Designing an antibody against ribosomal protein bL28

The target is large ribosomal subunit protein bL28 from Bradyrhizobium diazoefficiens: MSRRCELTAKGPLVGHKVSHSNIKTKRRFLPNLVNVTFISEALERNVRLRVSTNAVKSVDHNGGLDAFLLKASADALSPRALELKRAIQKKVGVTAPVKKAS

The starting binder is an antibody Fv: VH: EVQLVESGGGLVQPGRSLRLSCTASGFSFGPSIFSWVRQAPGKGLEWVAEIEKKDGIIHTEYAESVKGRFTISRDDSKSIVYLQMNSLRTEDTALYYCTRILYPTSYLRNSTNYLFTVWGKGTTVTVSS VL: DIQMTQSPSSVSASVGDRVTITCRASQSINNGLNWYQQKPGKAPKLLIYAAKTLKSGVPSRFSGSGSGTDFTLTISSLQPEDFASYFCQQGSSLPWTFGGGTKVEME

Backbone model:
């Protein structure tokens, strides 16, 4: 299962297939997965994740992993990303969802 | 709170030894890379040594200026990092900072960037006759 | 060893001024450049990592640019709390090396 993005997820999975060169043939979302080590400033550690290149850009645009996770709705996050979000919220004292209705 | 607290600095004569300690709190000690960085009076910053425990194995690296004289070590049960400084020289006179290293990567650039995220207040070592 | 050449060594500036500090690596370090601020009597504090990523809590008047060998730290409008020394550091290959520093002082 190394072919799923460890940051982003959609709601109910919609079966889809992209080009052969970038495809996850078993209903994976992520044709261009890369291993990236991020920093969590709140957790004070490296966080190594396999993510889409678009997710990397989103993290960068949000000013880092913590800002990205705190802003993102729980429904938009993978299970591992949600665990990270909750750990970060606990560390910084934020327990409410960042977004009310996605 | 994330903290690194150094101790053990002092005035010593050339050729003598001194042991610095660094107590870490507020973050996971085991997976962290710890380092010593020094700053001579009125001078810039110089990396001295680092230590990582990975898969139960200790890895250390030293600046060429201290190799063979200094030994970095760690006690994970106490969350303490040590710097044993032997055969001290006047040029070792500096404020010694304990630091923690993180290493984010960039796949697009196929690169890793090592950076010092946490710094203690430092402990002063003066080597003088 | 990768040498980091930082310039200028000092700059006198007034509140509101734009301050630009440059750092040059003796070989390519990709985006492996970090910037630190050090106030007198204090430890360095990370401002920017990976050339241009601001650490959380760093004001947006700070920005970083560059890749490869040439890097720039810019303070768009200097504030009283920005009078300090600034250091670049390469994190690409051991030994980790620092620039010589730039002291930003009140005119």
């Amino acid at each position: 299962m190394s072919r799923r993005c460890e940051l982003t997820a959609k709601g109910p999975l919609v079966g889809h297939k992209v080009s052969h060169s970038n495809i996850k043939t078993k209903r994976r979302f992520l044709p261009n997965l890369v291993n990236v080590t991020f920093i969590s400033e709140a957790l004070e550690r490296n966080v190594r994740l396999r993510v889409s290149t678009n997710a990397v850009k989103s993290v960068d645009h949000n000013g880092g992993l913590d800002a990205f996770l705190l802003k993102a709705s729980a429904d938009a996050l993978s299970p591992r990303a949600l665990e990270l979000k909750r750990a970060i919220q606990k560390k910084v004292g934020v327990t409410a969802p960042v977004k009310k209705a996605s | 709170e994330v903290q690194l607290v150094e101790s053990g600095g002092g005035l010593v004569q050339p050729g003598r030894s001194l042991r610095l300690s660094c107590t870490a709190s507020g973050f996971s000690f085991g997976p962290s890379i710890f380092s010593w960085v020094r700053q001579a009076p009125g001078k810039g910053l110089e990396w001295v040594a680092e230590i990582e425990k990975k898969d139960g194995i200790i890895h250390t690296e030293y600046a060429e200026s201290v190799k063979g004289r200094f030994t970095i070590s760690r006690d994970d049960s106490k969350s303490i990092v040590y710097l044993q400084m032997n055969s001290l020289r006047t040029e070792d006179t500096a404020l010694y900072y304990c630091t923690r290293i993180l290493y984010p990567t960039s796949y697009l650039r196929n690169s890793t960037n090592y950076l010092f995220t946490v710094w203690g207040k430092g402990t002063t070592v003066t080597v003088s006759s | 060893d990768i040498q980091m050449t930082q310039s200028p060594s000092s700059v006198s500036a007034s509140v509101g001024d734009r301050v630009t500090i440059t750092c040059r690596a003796s070989q390519s370090i990709n985006n492996g450049l970090n910037w630190y601020q050090q106030k007198p009597g204090k430890a360095p504090k990370l401002l920017i990592y990976a050339a241009k990523t601001l650490k959380s809590g760093v004001p947006s008047r700070f920005s970083g640019s560059g890749s490869g060998t040439d890097f720039t730290l810019t303070i768009s409008s200097l504030q009283p709390e920005d009078f300090a020394s600034y250091f670049c550091q390469q994190g690409s290959s051991l030994p980790w090396t620092f620039g010589g520093g730039t002291k930003v002082e009140m005119e």

The site centres on two target strands, Val34 to Ile39 and Glu44 to Asn46, with Glu41 in the loop between them. The antibody's CDR-H3 loop lies along these strands, while the light chain meets target Ile39 and Glu41. Binder residues are called heavy or light and numbered sequentially along each chain. All structures and binding effects here are computed, not measured.

Each round alters the incumbent, the best design so far.

1. What happens with heavy Ile101Val, light Lys55Arg and light Ser92Leu? Light Lys55, in CDR-L2, only grazes target Glu41, and the other two have no lasting target contact.

Prediction: Modelled binding is about the same, and the starting design stays. Light Arg55 rests against target Glu41 and forms a salt bridge with Glu44. A hydrogen bond from heavy Thr105 to target Thr37 is among the contacts lost, which may offset the gain.

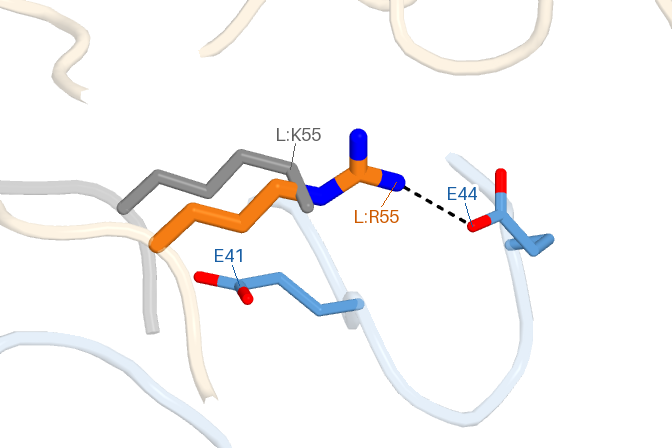
Light Lys55Arg beside target Glu41 and Glu44, with the old side chain gray, the new one orange and target residues blue. Dashes in these pictures mark polar contacts in a single prediction; the discussion ignores those that don't recur across predictions.

2. What if light Lys55Arg comes with heavy Arg109Tyr and Phe116Met instead? Neither CDR-H3 residue steadily touches the target, and the lysine just brushes target Glu41.

Prediction: Predicted binding is far stronger, and all three changes enter the incumbent. Light Arg55 forms salt bridges with target Glu41 and Glu44, and heavy Tyr107 reaches target Val56. Arginine's broad, charged tip suits this acidic pair, but it brings no net gain in round 1. The heavy changes, still without contacts, may therefore contribute through loop shape.

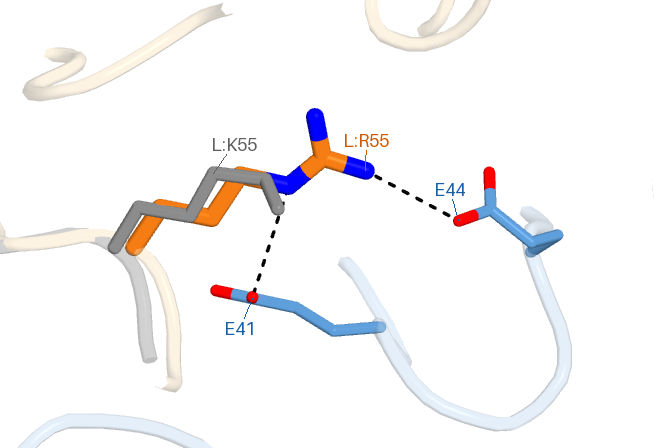
Light Lys55Arg with target Glu41 and Glu44.

3. How do heavy Pro104Leu and Thr117Ser fare in CDR-H3? The proline lies against target Ile39, and the threonine scarcely reaches target Glu44.

Prediction: The variant ties with the incumbent in silico and is set aside. Heavy Leu104 covers target Phe38 as well as Ile39, and heavy Ser117 hydrogen-bonds to target Glu44. Lost packing elsewhere, including that of heavy Tyr107 against target Val56, may cancel these additions.

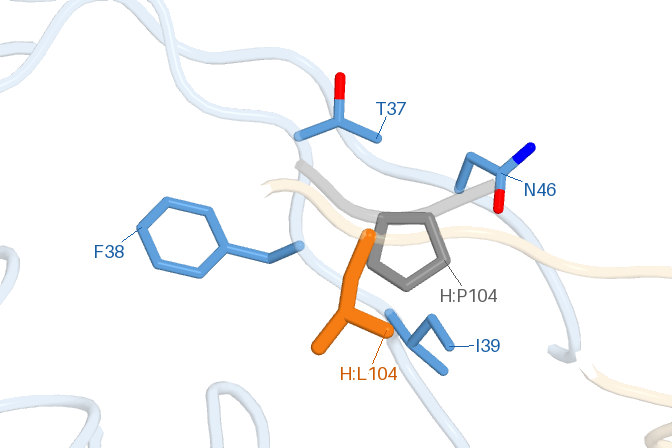
Heavy Pro104Leu with target Thr37, Phe38, Ile39 and Asn46.

4. What about pairing heavy Pro104Leu with light Ser92Leu? The proline contacts target Ile39, while the serine, in CDR-L3, has no regular target partner.

Prediction: This pair is predicted to bind better and joins the incumbent. Heavy Leu104 again spans target Phe38 and Ile39, heavy Tyr103 and Thr105 gain packing along that strand, and light Tyr49 hydrogen-bonds to target Glu41. Light Leu92 stays out of contact. Leucine plausibly suits the hydrophobic patch, but each change also appears in a neutral round, so neither earns sole credit.

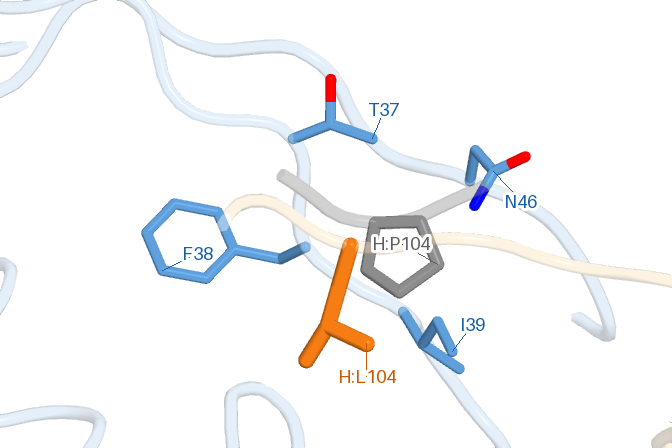
Heavy Pro104Leu near target Thr37, Phe38, Ile39 and Asn46.

5. What does light Tyr49Asn do? This framework tyrosine leans on target Glu41 and hydrogen-bonds to it.

Prediction: The change is expected to hurt greatly and is dropped. No reliable bound arrangement emerges, so new contacts cannot be read. Asparagine is probably too short to replace the ring and its hydroxyl.

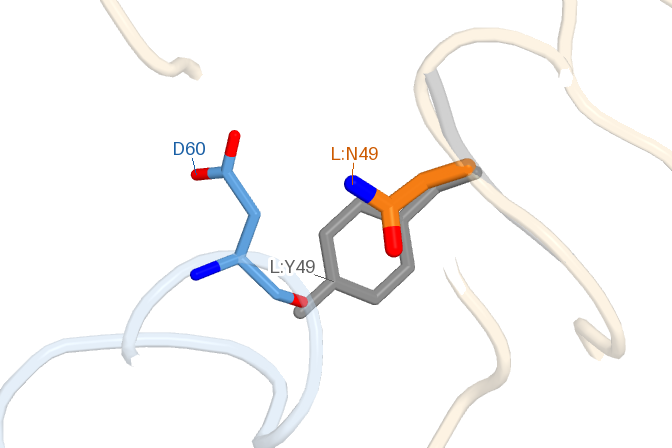
Light Tyr49Asn with target Asp60, the old binder laid onto the new pose.

6. What follows from heavy Arg100His and Tyr103Thr in CDR-H3? The arginine forms a salt bridge with target Glu44 and hydrogen-bonds to its backbone. The tyrosine covers target Thr37 and Asn46, bonding to the latter through its own backbone.

Prediction: The result is a far poorer predicted binder, and the incumbent stands. Heavy His100 hydrogen-bonds to target Glu44 and heavy Thr103 to target Asn46, but the salt bridge and ring packing are gone. Histidine is mostly uncharged and threonine is small, so either loss could be responsible.

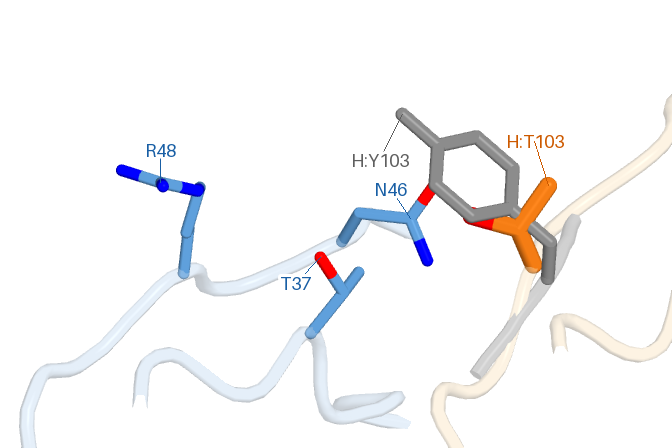
Heavy Tyr103Thr with target Thr37, Asn46 and Arg48.

7. Where do heavy Leu104Ser and light Leu94Pro lead? The heavy leucine touches target Phe38 and Ile39, while the light one, in CDR-L3, makes no steady contact.

Prediction: Predicted binding hardly moves, and neither change is kept. Heavy Ser104 retains target Ile39 but gives up Phe38, while heavy Glu1 gains a salt bridge to target Lys91. The Phe38 contact seems dispensable, or is compensated here.

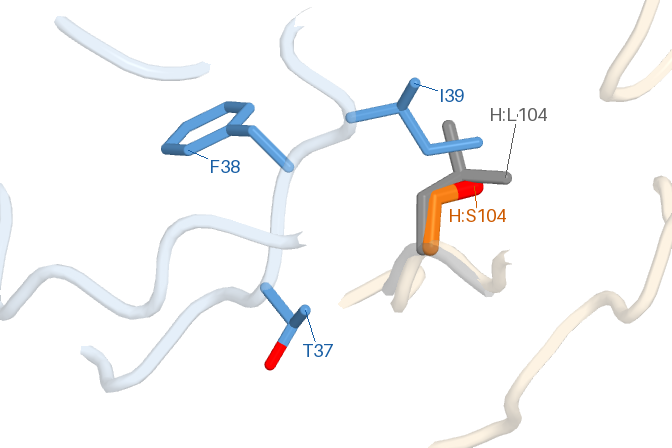
Heavy Leu104Ser with target Thr37, Phe38 and Ile39.

8. How does the design respond to heavy Leu104Asn and Tyr107Asn? The leucine meets target Phe38 and Ile39, and the tyrosine, further along CDR-H3, nestles against target Val34, Thr53 and Val56.

Prediction: It slightly underperforms in silico, leaving the incumbent in place. Heavy Asn104 holds only target Ile39, and heavy Asn107 trades the ring's packing for a backbone hydrogen bond with target Asn35. That bond may partly repay the lost hydrophobic contact.

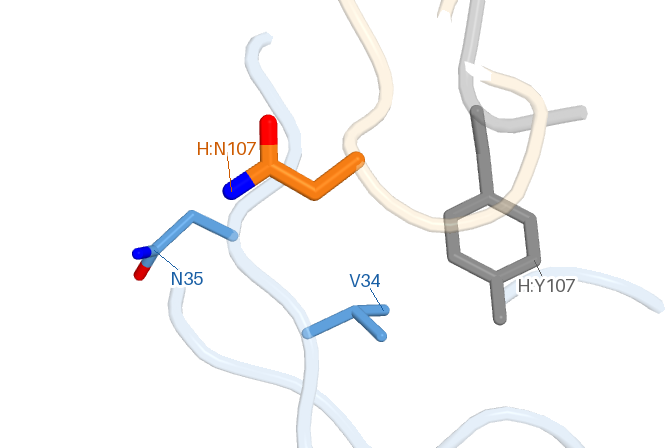
Heavy Tyr107Asn with target Val34 and Asn35, the old binder laid onto the new pose.

9. What is the effect of heavy Tyr103Gln alone? The tyrosine lies across target Thr37 and Asn46, with a backbone hydrogen bond to Asn46.

Prediction: Predicted binding is much weaker, so tyrosine stays. The variant cannot be placed on the target with confidence. A flexible, polar glutamine probably lacks the flat surface needed to cover both strands.

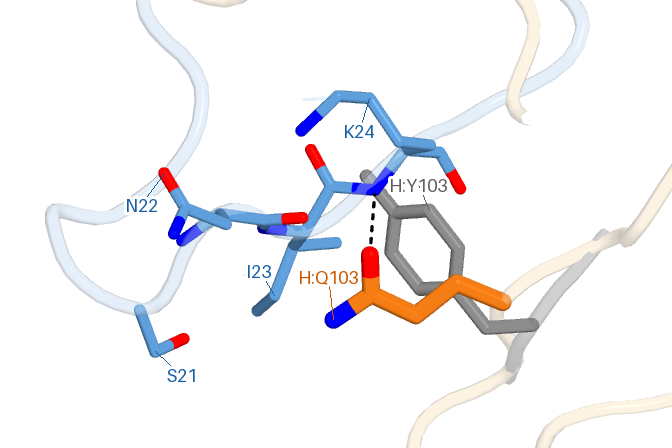
Heavy Tyr103Gln with target Ser21, Asn22, Ile23 and Lys24, the old binder laid onto the new pose.

10. And heavy Leu102Gln, next door? The leucine sits against target Ile39 and Arg45.

Prediction: This variant is predicted to bind far worse and is discarded. Heavy Gln102 keeps target Ile39 but loses Arg45, and heavy Arg100 loses its bond to the target Glu44 backbone. Burying an amide against nonpolar surface is likely costly and may unsettle its neighbours.

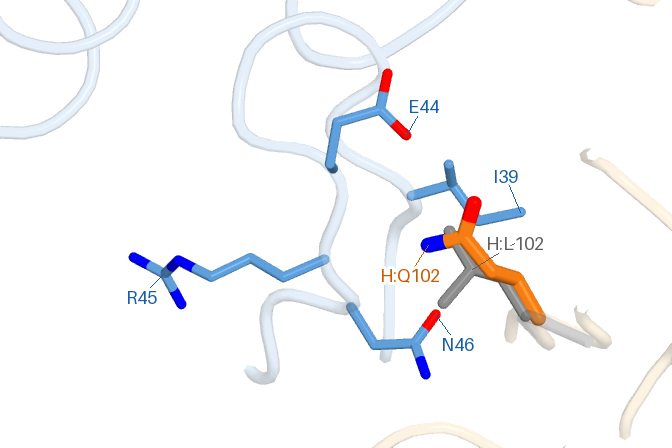
Heavy Leu102Gln with target Ile39, Glu44, Arg45 and Asn46.

11. What comes of heavy Thr105Arg, Leu115Ala and Met116Phe, all in CDR-H3? The threonine touches target Val36 and Thr37, bonding to the Thr37 backbone through both its backbone and its hydroxyl. The leucine contacts target Ile39, and the methionine has no steady partner.

Prediction: The trio underperforms badly in silico and is not kept. Its bound position is too uncertain to interpret. Arginine may crowd the strand pairing, alanine may uncover target Ile39, and phenylalanine undoes part of round 2, but these effects cannot be separated.

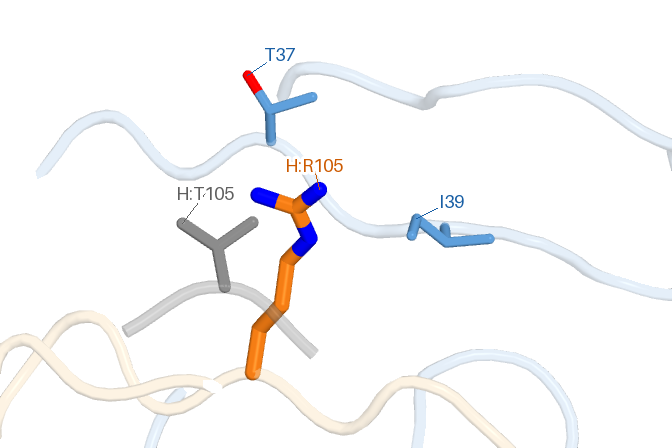
Heavy Thr105Arg with target Thr37 and Ile39, the old binder laid onto the new pose.

12. How does heavy Tyr103Ile compare? It replaces the ring over target Thr37 and Asn46 with a branched, nonpolar side chain.

Prediction: It is a much poorer predicted binder, and the incumbent holds. No trustworthy pose is found. Taken with the glutamine and threonine variants, this suggests that the position needs tyrosine's shape or hydroxyl, beyond simple hydrophobicity.

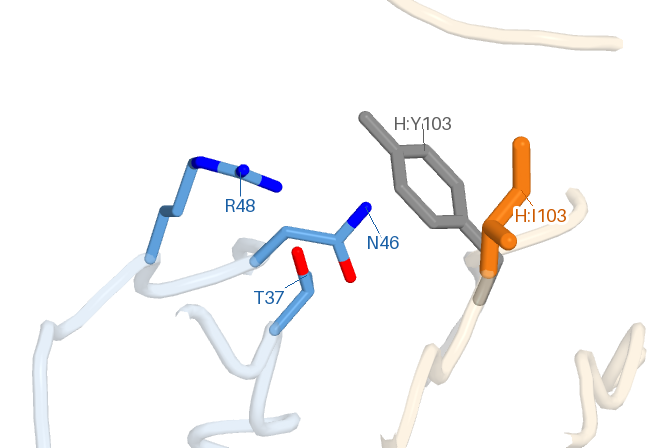
Heavy Tyr103Ile with target Thr37, Asn46 and Arg48.

13. What happens with light Thr53Arg? This CDR-L2 threonine rests against Gly63 in a target loop.

Prediction: The change is expected to help slightly and enters the incumbent. Light Arg53 contacts target Gly63 and Gly64 and forms a salt bridge with Asp60 on the adjoining helix. Its length and positive charge probably account for the small gain.

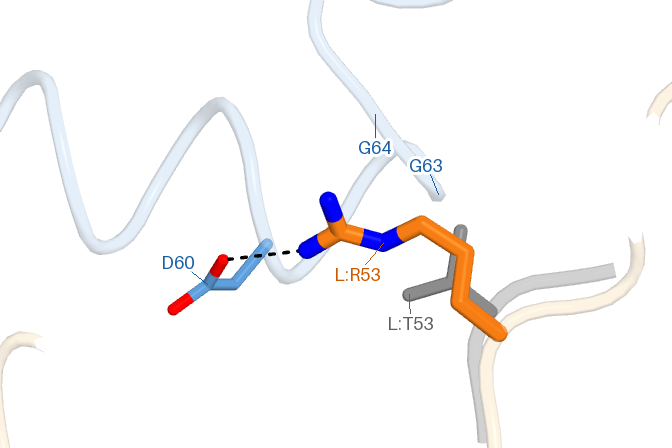
Light Thr53Arg with target Asp60, Gly63 and Gly64.

14. What do heavy Thr105His and light Arg55Lys do together? The threonine touches target Val36 and hydrogen-bonds to the Thr37 backbone, while the arginine pairs with target Glu44.

Prediction: Computed binding is far weaker, and both changes are dropped. Heavy His105 keeps the backbone pairing with target Thr37 but lacks the hydroxyl's bond. Light Lys55 loses the salt bridge and only skims target Glu41. Either loss may matter, as may reduced packing at target Phe38, Val56 and Gly64.

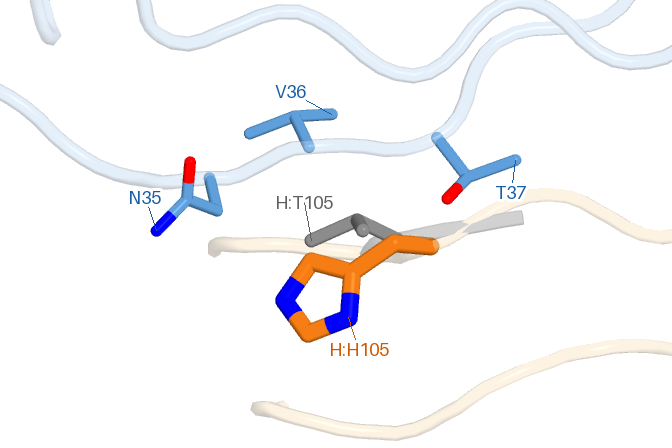
Heavy Thr105His with target Asn35, Val36 and Thr37.

15. How does light Arg53Asn fare? The arginine pairs with target Asp60 and lies along Gly63 and Gly64.

Prediction: The variant is predicted to bind worse, so arginine remains. Light Asn53 makes only glancing contact with target Gly63, and the salt bridge disappears. This fits the inference that reach and charge count here.

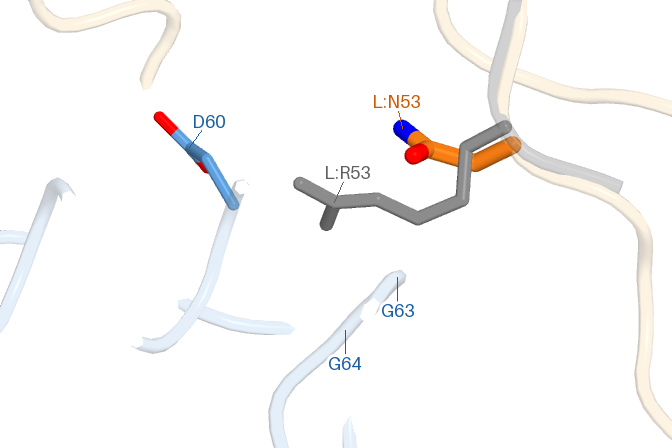
Light Arg53Asn with target Asp60, Gly63 and Gly64.

The best design overall is the incumbent from round 13: VH: EVQLVESGGGLVQPGRSLRLSCTASGFSFGPSIFSWVRQAPGKGLEWVAEIEKKDGIIHTEYAESVKGRFTISRDDSKSIVYLQMNSLRTEDTALYYCTRILYLTSYLYNSTNYLMTVWGKGTTVTVSS VL: DIQMTQSPSSVSASVGDRVTITCRASQSINNGLNWYQQKPGKAPKLLIYAAKRLRSGVPSRFSGSGSGTDFTLTISSLQPEDFASYFCQQGLSLPWTFGGGTKVEME

It carries heavy Pro104Leu, Arg109Tyr and Phe116Met with light Thr53Arg, Lys55Arg and Ser92Leu. It is predicted to bind far better than the start, and its interface is modelled with confidence.

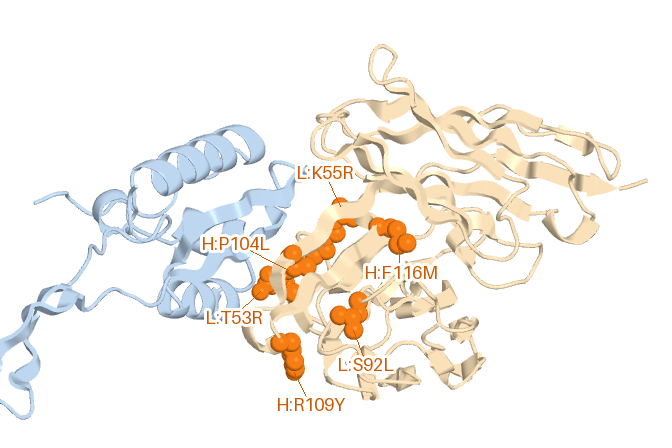
The whole final complex, with the target pale blue, the binder pale orange and side chains that differ from the start as orange spheres.

The predictions favor a CDR-H3 that fits closely along the target's strands. The clearest needs are a nonpolar leucine at heavy 102, against target Ile39 and Arg45, and a tyrosine at heavy 103, across target Thr37 and Asn46. Combined changes also point to a small, hydroxyl-bearing heavy Thr105 beside the target Thr37 backbone. Heavy Leu104, Tyr107 and Leu115 add hydrophobic cover, though the first two appear fairly tolerant of replacement.

Around this core, the predictions favor arginines facing acidic residues: heavy Arg100 and light Arg55 at target Glu44, both judged only alongside other changes, and light Arg53 at target Asp60. Light Tyr49 is best kept beside target Glu41. They argue against making heavy 102 polar, removing the rings at heavy 103 or light 49, and, more tentatively, enlarging heavy 105 or shortening those arginines.